The target is a putative toxin-antitoxin system toxin component of the PIN family, from Candidatus Altarchaeota, possibly one domain of the full protein. Its binding site is mostly helical, with hydrophobic side chains beside polar loops and several arginines.

The target sequence: MVTVVVDTNLFIAGRFNTQSSSNKILDWVVEGTVSAVYSPQIKDENLFILQKVNPPRDFVDKIFKYYNCPHNTLVRPKKRTSACQDKSDNRYLEAAVEGGADYVISNDHHLLDIGEYCGVKILRPGEFTRKIQRKVVVE

The starting binder, a 79-residue minibinder: DEEEDDDDEDLADQIFIYLFYLLLAEESGGSSRRDRRLIRKIIRLIRKLSRRRHYRKYWEWIYNAIRFVLRRFRRRRRQ

A model of the two together, with the target as the first chain:
Amino acid sequence: MVTVVVDTNLFIAGRFNTQSSSNKILDWVVEGTVSAVYSPQIKDENLFILQKVNPPRDFVDKIFKYYNCPHNTLVRPKKRTSACQDKSDNRYLEAAVEGGADYVISNDHHLLDIGEYCGVKILRPGEFTRKIQRKVVVE
Amino acid sequence: DEEEDDDDEDLADQIFIYLFYLLLAEESGGSSRRDRRLIRKIIRLIRKLSRRRHYRKYWEWIYNAIRFVLRRFRRRRRQ
Repeated sequence: MVTVVVDTNLFIAGRFNTQSSSNKILDWVVEGTVSAVYSPQIKDENLFILQKVNPPRDFVDKIFKYYNCPHNTLVRPKKRTSACQDKSDNRYLEAAVEGGADYVISNDHHLLDIGEYCGVKILRPGEFTRKIQRKVVVE
Repeated sequence: DEEEDDDDEDLADQIFIYLFYLLLAEESGGSSRRDRRLIRKIIRLIRKLSRRRHYRKYWEWIYNAIRFVLRRFRRRRRQ
């Protein structure tokens, strides 16, 4: 099963654009098509930002399911990194390495410019959805 | 072309997200240094979006999404 770390911004994009690749990825995590890794810091930030946008009930239910899926993993990274120029984005890399994720999914150029970190590849939401859709089609 | 549409959609989403963070900073008495960084990022992405063939539909979407957020924040703002 493919394992990802999801950038907080995908939740914002999914909240306001239900047709987005970001929202599709969130649905795949909730459905069990992919597994997610997150840290308490990542979770707390997501919940804080989502409160600010007053999400509709169906999106709140999705977020609740996301954080209660048994195939998702909460990690508490012990090793820190400074690989990303934007210091706040290093938490995604730290969680990805600690949890053994295959990808970090983000639209942030500071993360995307890294390309790959400790075996973890960094992809845009659209790139990731195309990659997974090819995999599902090939039975 | 679906790959161009996905890239343009990701670009539009990112413009909206940076604008959203500016609005959050305004609500909480934010930092002028962070605001300048966000504004530079927004300007760069707007220039990219302006060169896409279908930029008008994405701009309309961004405008409507920002209006929604502004209505939410205006309820909390007092003069």

All structures and binding effects described here were predicted by computation, and none was measured.

The binder's first helix ran from target R130, past the loop holding N17 and S20, to a hydrophobic patch of I12, F16, I49 and V53. Its third helix lay against target F16 and N17. Each mutant was built from the current lead, initially this design, and compared with it.

The first mutant changed E to D at binder position 3, where the glutamate rested against target R130. Predicted binding was unchanged. The aspartate kept that contact and added a salt bridge to R130, perhaps too exposed to water to count for much.

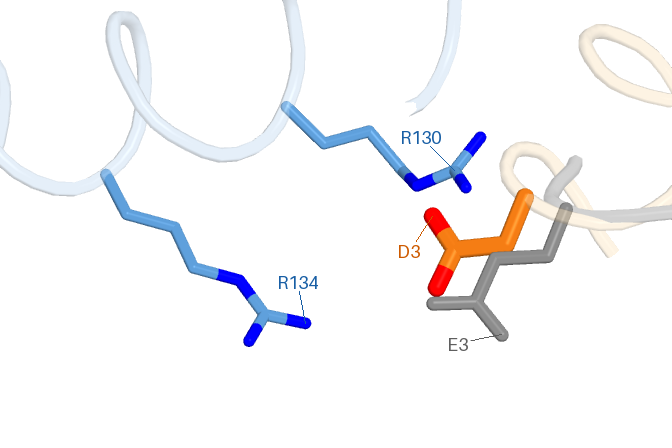
E to D at position 3 near target R130 and R134, with the old side chain gray, the new one orange and target residues blue. The close-ups each come from a single predicted structure, whose polar contacts are dashed; the text follows the consensus of the predictions, so the two can differ.

Next came E to Q at position 27, which had no lasting contact with the target. This left predicted binding unchanged. The glutamine found no partner either, so removing the charge probably mattered little.

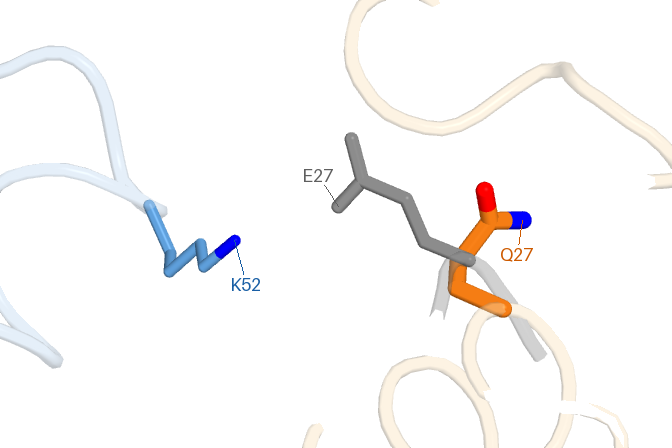
E to Q at position 27, with target K52.

The third mutant combined F to E at position 20 with Y to F at position 21. The phenylalanine had sat against target I12, I49 and V53, while the tyrosine touched I12 and hydrogen-bonded to N9. Predicted binding was reduced, and the binder could not be placed reliably. A charge facing a hydrophobic patch and the loss of a hydrogen-bonding hydroxyl were both plausible causes.

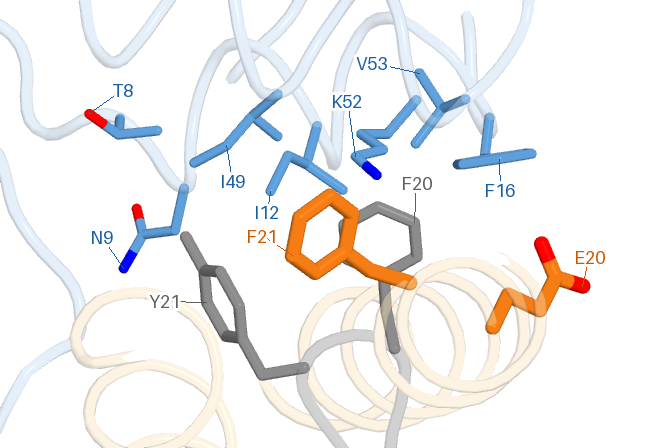
F to E at position 20 and Y to F at position 21, with target N9, I12, I49 and V53.

Back at position 3, E to N replaced the glutamate lying against target R130. Binding was predicted to be unchanged. The asparagine hydrogen-bonded to R130, suggesting that this position did not need a charge.

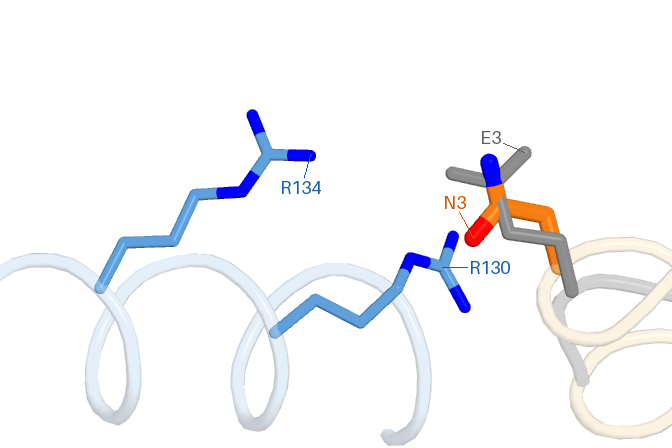
E to N at position 3, with target R130 and R134.

D to I at position 13 removed an aspartate that touched target A13 and hydrogen-bonded to N17. The result was reduced predicted binding, with no dependable model of the complex. Isoleucine cannot make that side-chain bond, and it probably suited these polar surroundings poorly.

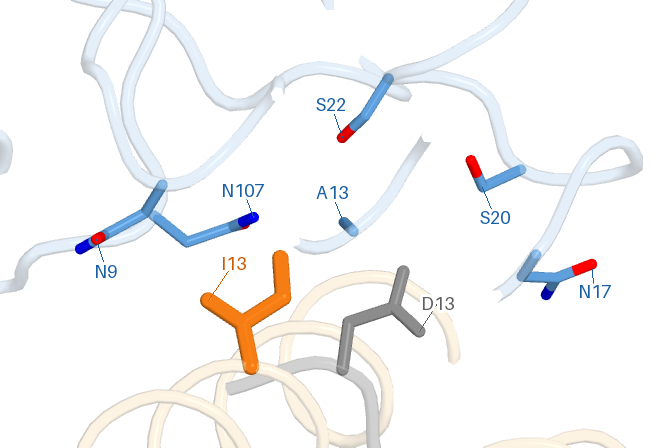
D to I at position 13, with target A13, N17 and S22.

On the third helix, W to I at position 61 replaced a tryptophan that leaned on target F16 and N17 and hydrogen-bonded to the F16 backbone. Predicted binding improved greatly, and this mutant became the current lead. The isoleucine touched only N17, and the binder shifted. Binder E2 gained a salt bridge to target R130 and binder D6 a backbone hydrogen bond to target R124, while binder E3 and D10 lost some contacts. The bulky ring may have kept the binder from a better overall fit.

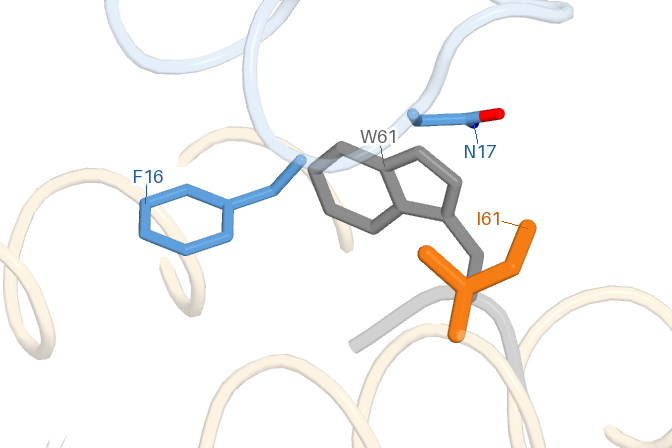
W to I at position 61, with target F16 and N17 and the old binder laid onto the new pose.

The following mutant paired D to L at position 6 with Y to L at position 58. The aspartate had a salt bridge to target R130 and the backbone bond to R124, whereas the tyrosine only grazed N17. Together they reduced predicted binding. Binder L6 made no stable contact, L58 still grazed target N17, and neighbouring acids traded partners. Losing an acid beside two arginines was the likelier cause, though neither replacement was tested alone.

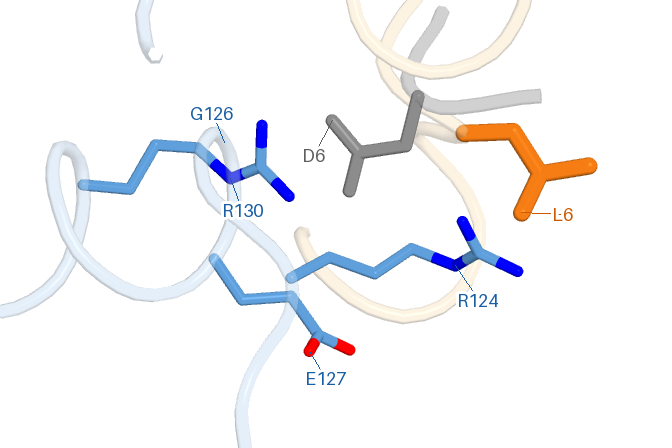
D to L at position 6, with target R124 and R130.

D to V at position 6, the same arginine-binding aspartate, was then combined with I to Y at position 17, which had nestled against target N9 and I12. Predicted binding was sharply reduced. The valine touched target G126 and R130, and the tyrosine kept the old contacts and added a hydrogen bond to N107. However, binder E2 and D7 lost their salt bridges, as did position 6. Missing charge, a crowding ring, or both could have been responsible.

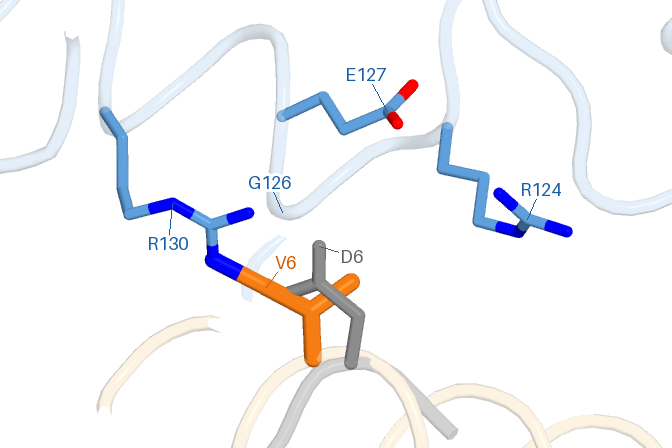
D to V at position 6, with target R124, G126 and R130.

Another pair was E to I at position 9 and R to Q at position 72. In the current lead, the glutamate lay against target S20 and S21, hydrogen-bonding to both the backbone and side chain of S21, and the arginine brushed N54. The prediction showed greatly reduced binding. The binder moved, its I9 touched only target S20, and its Q72 still brushed N54. The lost serine bonds seemed the more probable explanation.

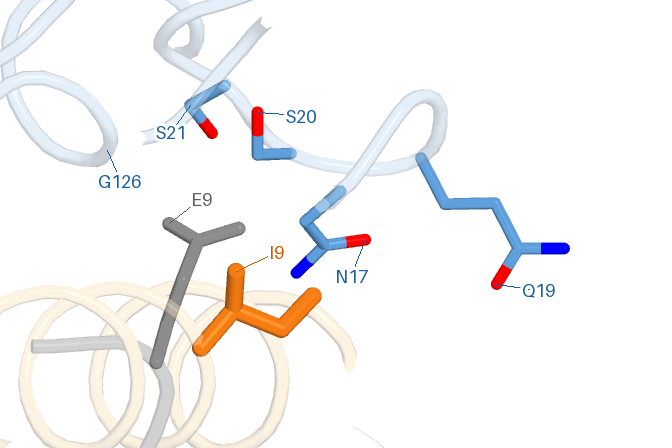
E to I at position 9, with target S20 and S21.

I to V at position 17 trimmed the side chain facing target N9 and I12. Predicted binding stayed unchanged. Valine reached both residues, so the extra carbon was apparently dispensable.

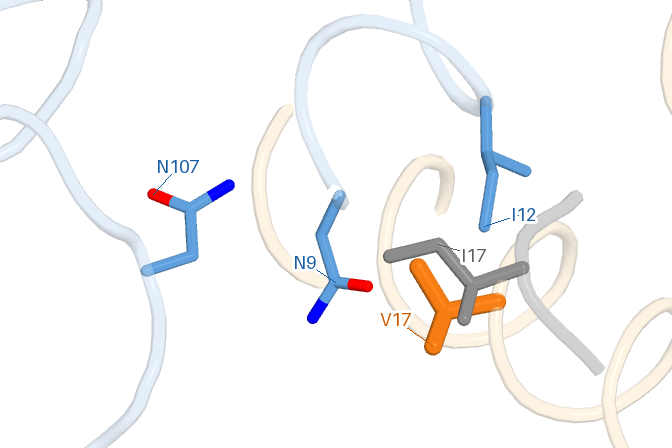
I to V at position 17, with target N9 and I12.

At position 61, I to M replaced the isoleucine touching target N17. Here too, predicted binding was unchanged. Methionine made the same contact, consistent with room for a hydrophobic side chain slimmer than tryptophan.

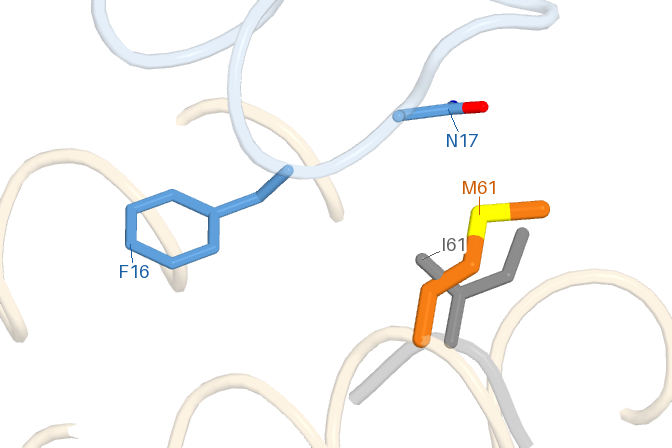
I to M at position 61, with target F16 and N17.

E to F at position 9 put a ring in place of the glutamate bonded to target S21. Predicted binding was heavily reduced, and the binder's placement became uncertain. Like isoleucine, phenylalanine has no polar group to offer the serine, which probably explained the loss.

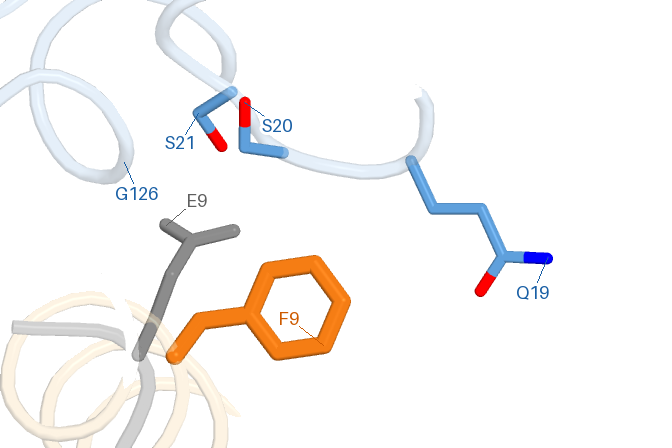
E to F at position 9, with target S20 and S21.

The next mutant joined D to I at position 7 with R to Q at position 72. The aspartate had formed a salt bridge with target R124, and the arginine had skimmed N54. The pair left predicted binding unchanged. Neither new residue held a contact, and binder D6 lost its backbone bond to target R124, so these interactions seemed expendable. That also pointed to position 9 as the trouble in the earlier mutant containing Q72.

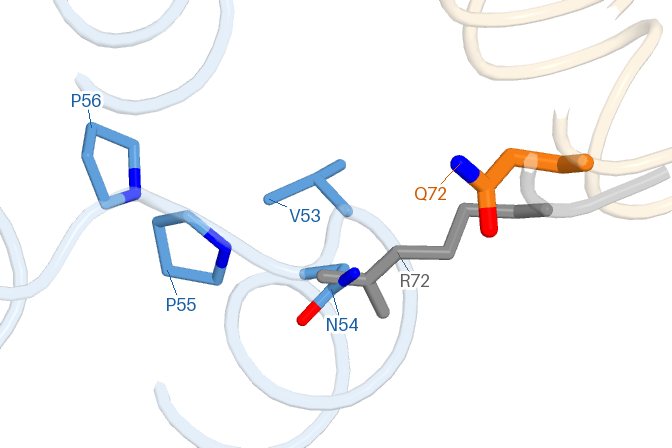
R to Q at position 72, with target V53 and N54.

F to V at position 20 was then tried with L to I at position 24. The phenylalanine touched target I12, I49 and V53, while the leucine had no persistent contact in the current lead. Predicted binding improved, making this the current lead. The valine met target I12, F16 and V53, the isoleucine reached F48 and K52, and binder R72 hydrogen-bonded to the K52 backbone. Two compact, branched side chains may have let the helix settle along the patch, though their separate contributions were unknown.

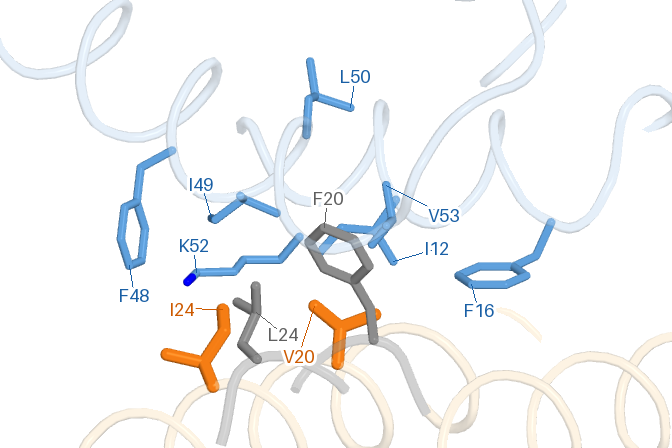
F to V at position 20 and L to I at position 24, with target I12, F16, F48, K52 and V53.

E to D at position 9 shortened the acid that hydrogen-bonded to target S21. Reduced predicted binding followed. The aspartate made only glancing contact with target N17, S20 and S21, and binder E2 lost its salt bridge to target R130. Charge alone was apparently insufficient without glutamate's reach.

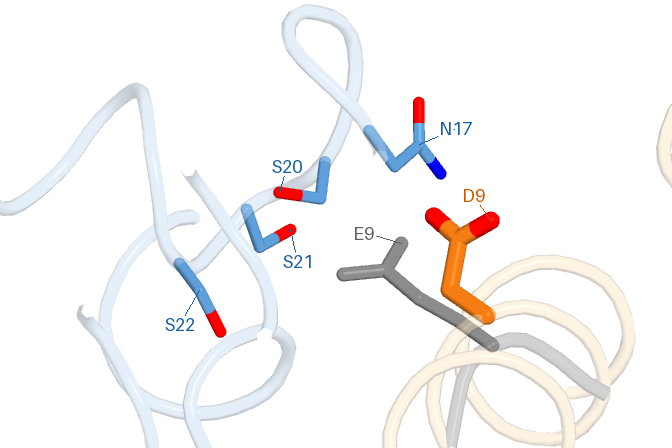
E to D at position 9, with target N17, S20 and S21.

E to D at position 9 was also combined with I to V at position 17, replacing the partner of target S21 and the residue against N9 and I12. Predicted binding was reduced. The valine preserved its contacts, but the aspartate only skimmed the serine loop, and binder D7 lost its salt bridge to target R124. Given the two single replacements, the shorter acid was the likely cause.

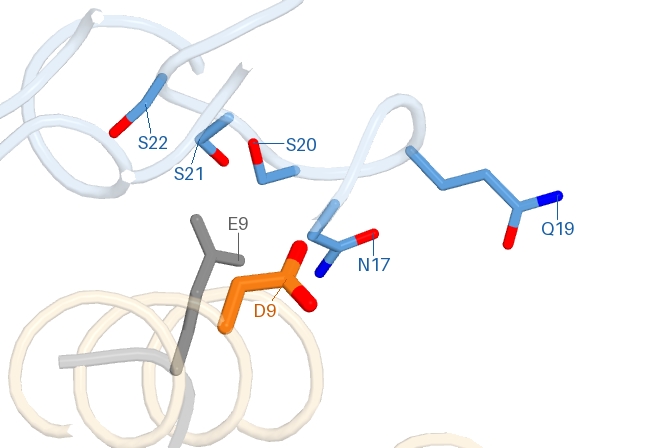
E to D at position 9, with target Q19, S20 and S21.

The best design overall carried W to I at position 61, F to V at position 20 and L to I at position 24. Its predicted binding was greatly improved over the start, and its interface was modelled with confidence.

The final sequence: DEEEDDDDEDLADQIFIYLVYLLIAEESGGSSRRDRRLIRKIIRLIRKLSRRRHYRKYWEIIYNAIRFVLRRFRRRRRQ

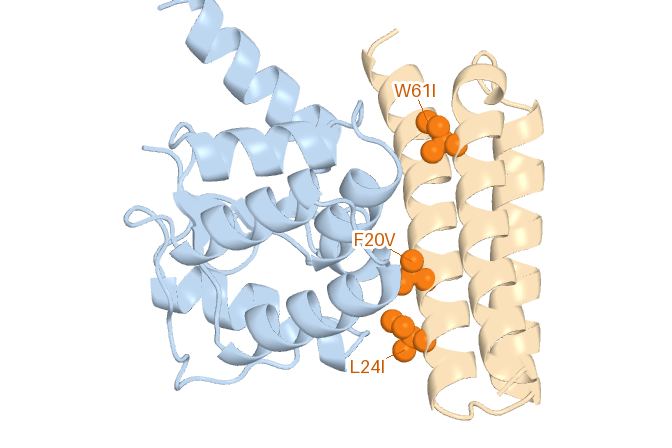
The final complex, with the target pale blue, the binder pale orange and the side chains that differ from the start as orange spheres.

For this target, the predictions favored glutamate at binder position 9, long enough to hydrogen-bond to target S21, and disfavored shorter or hydrophobic substitutes. They favored aspartate over isoleucine at binder position 13. On evidence from paired replacements only, they also favored aspartate at position 6, facing target R130, and keeping tyrosine at position 21, bonded to target N9. Binder positions 3, 7, 27 and 72 tolerated the changes tried.

Elsewhere, the predictions favored hydrophobic side chains of modest size: isoleucine or valine at binder position 17 against target I12, valine at 20 together with isoleucine at 24 along the patch from target F16 to F48, and isoleucine or methionine at 61 beside target N17. They argued against tryptophan at 61 and, less firmly, against tyrosine at 17 or an acid at 20.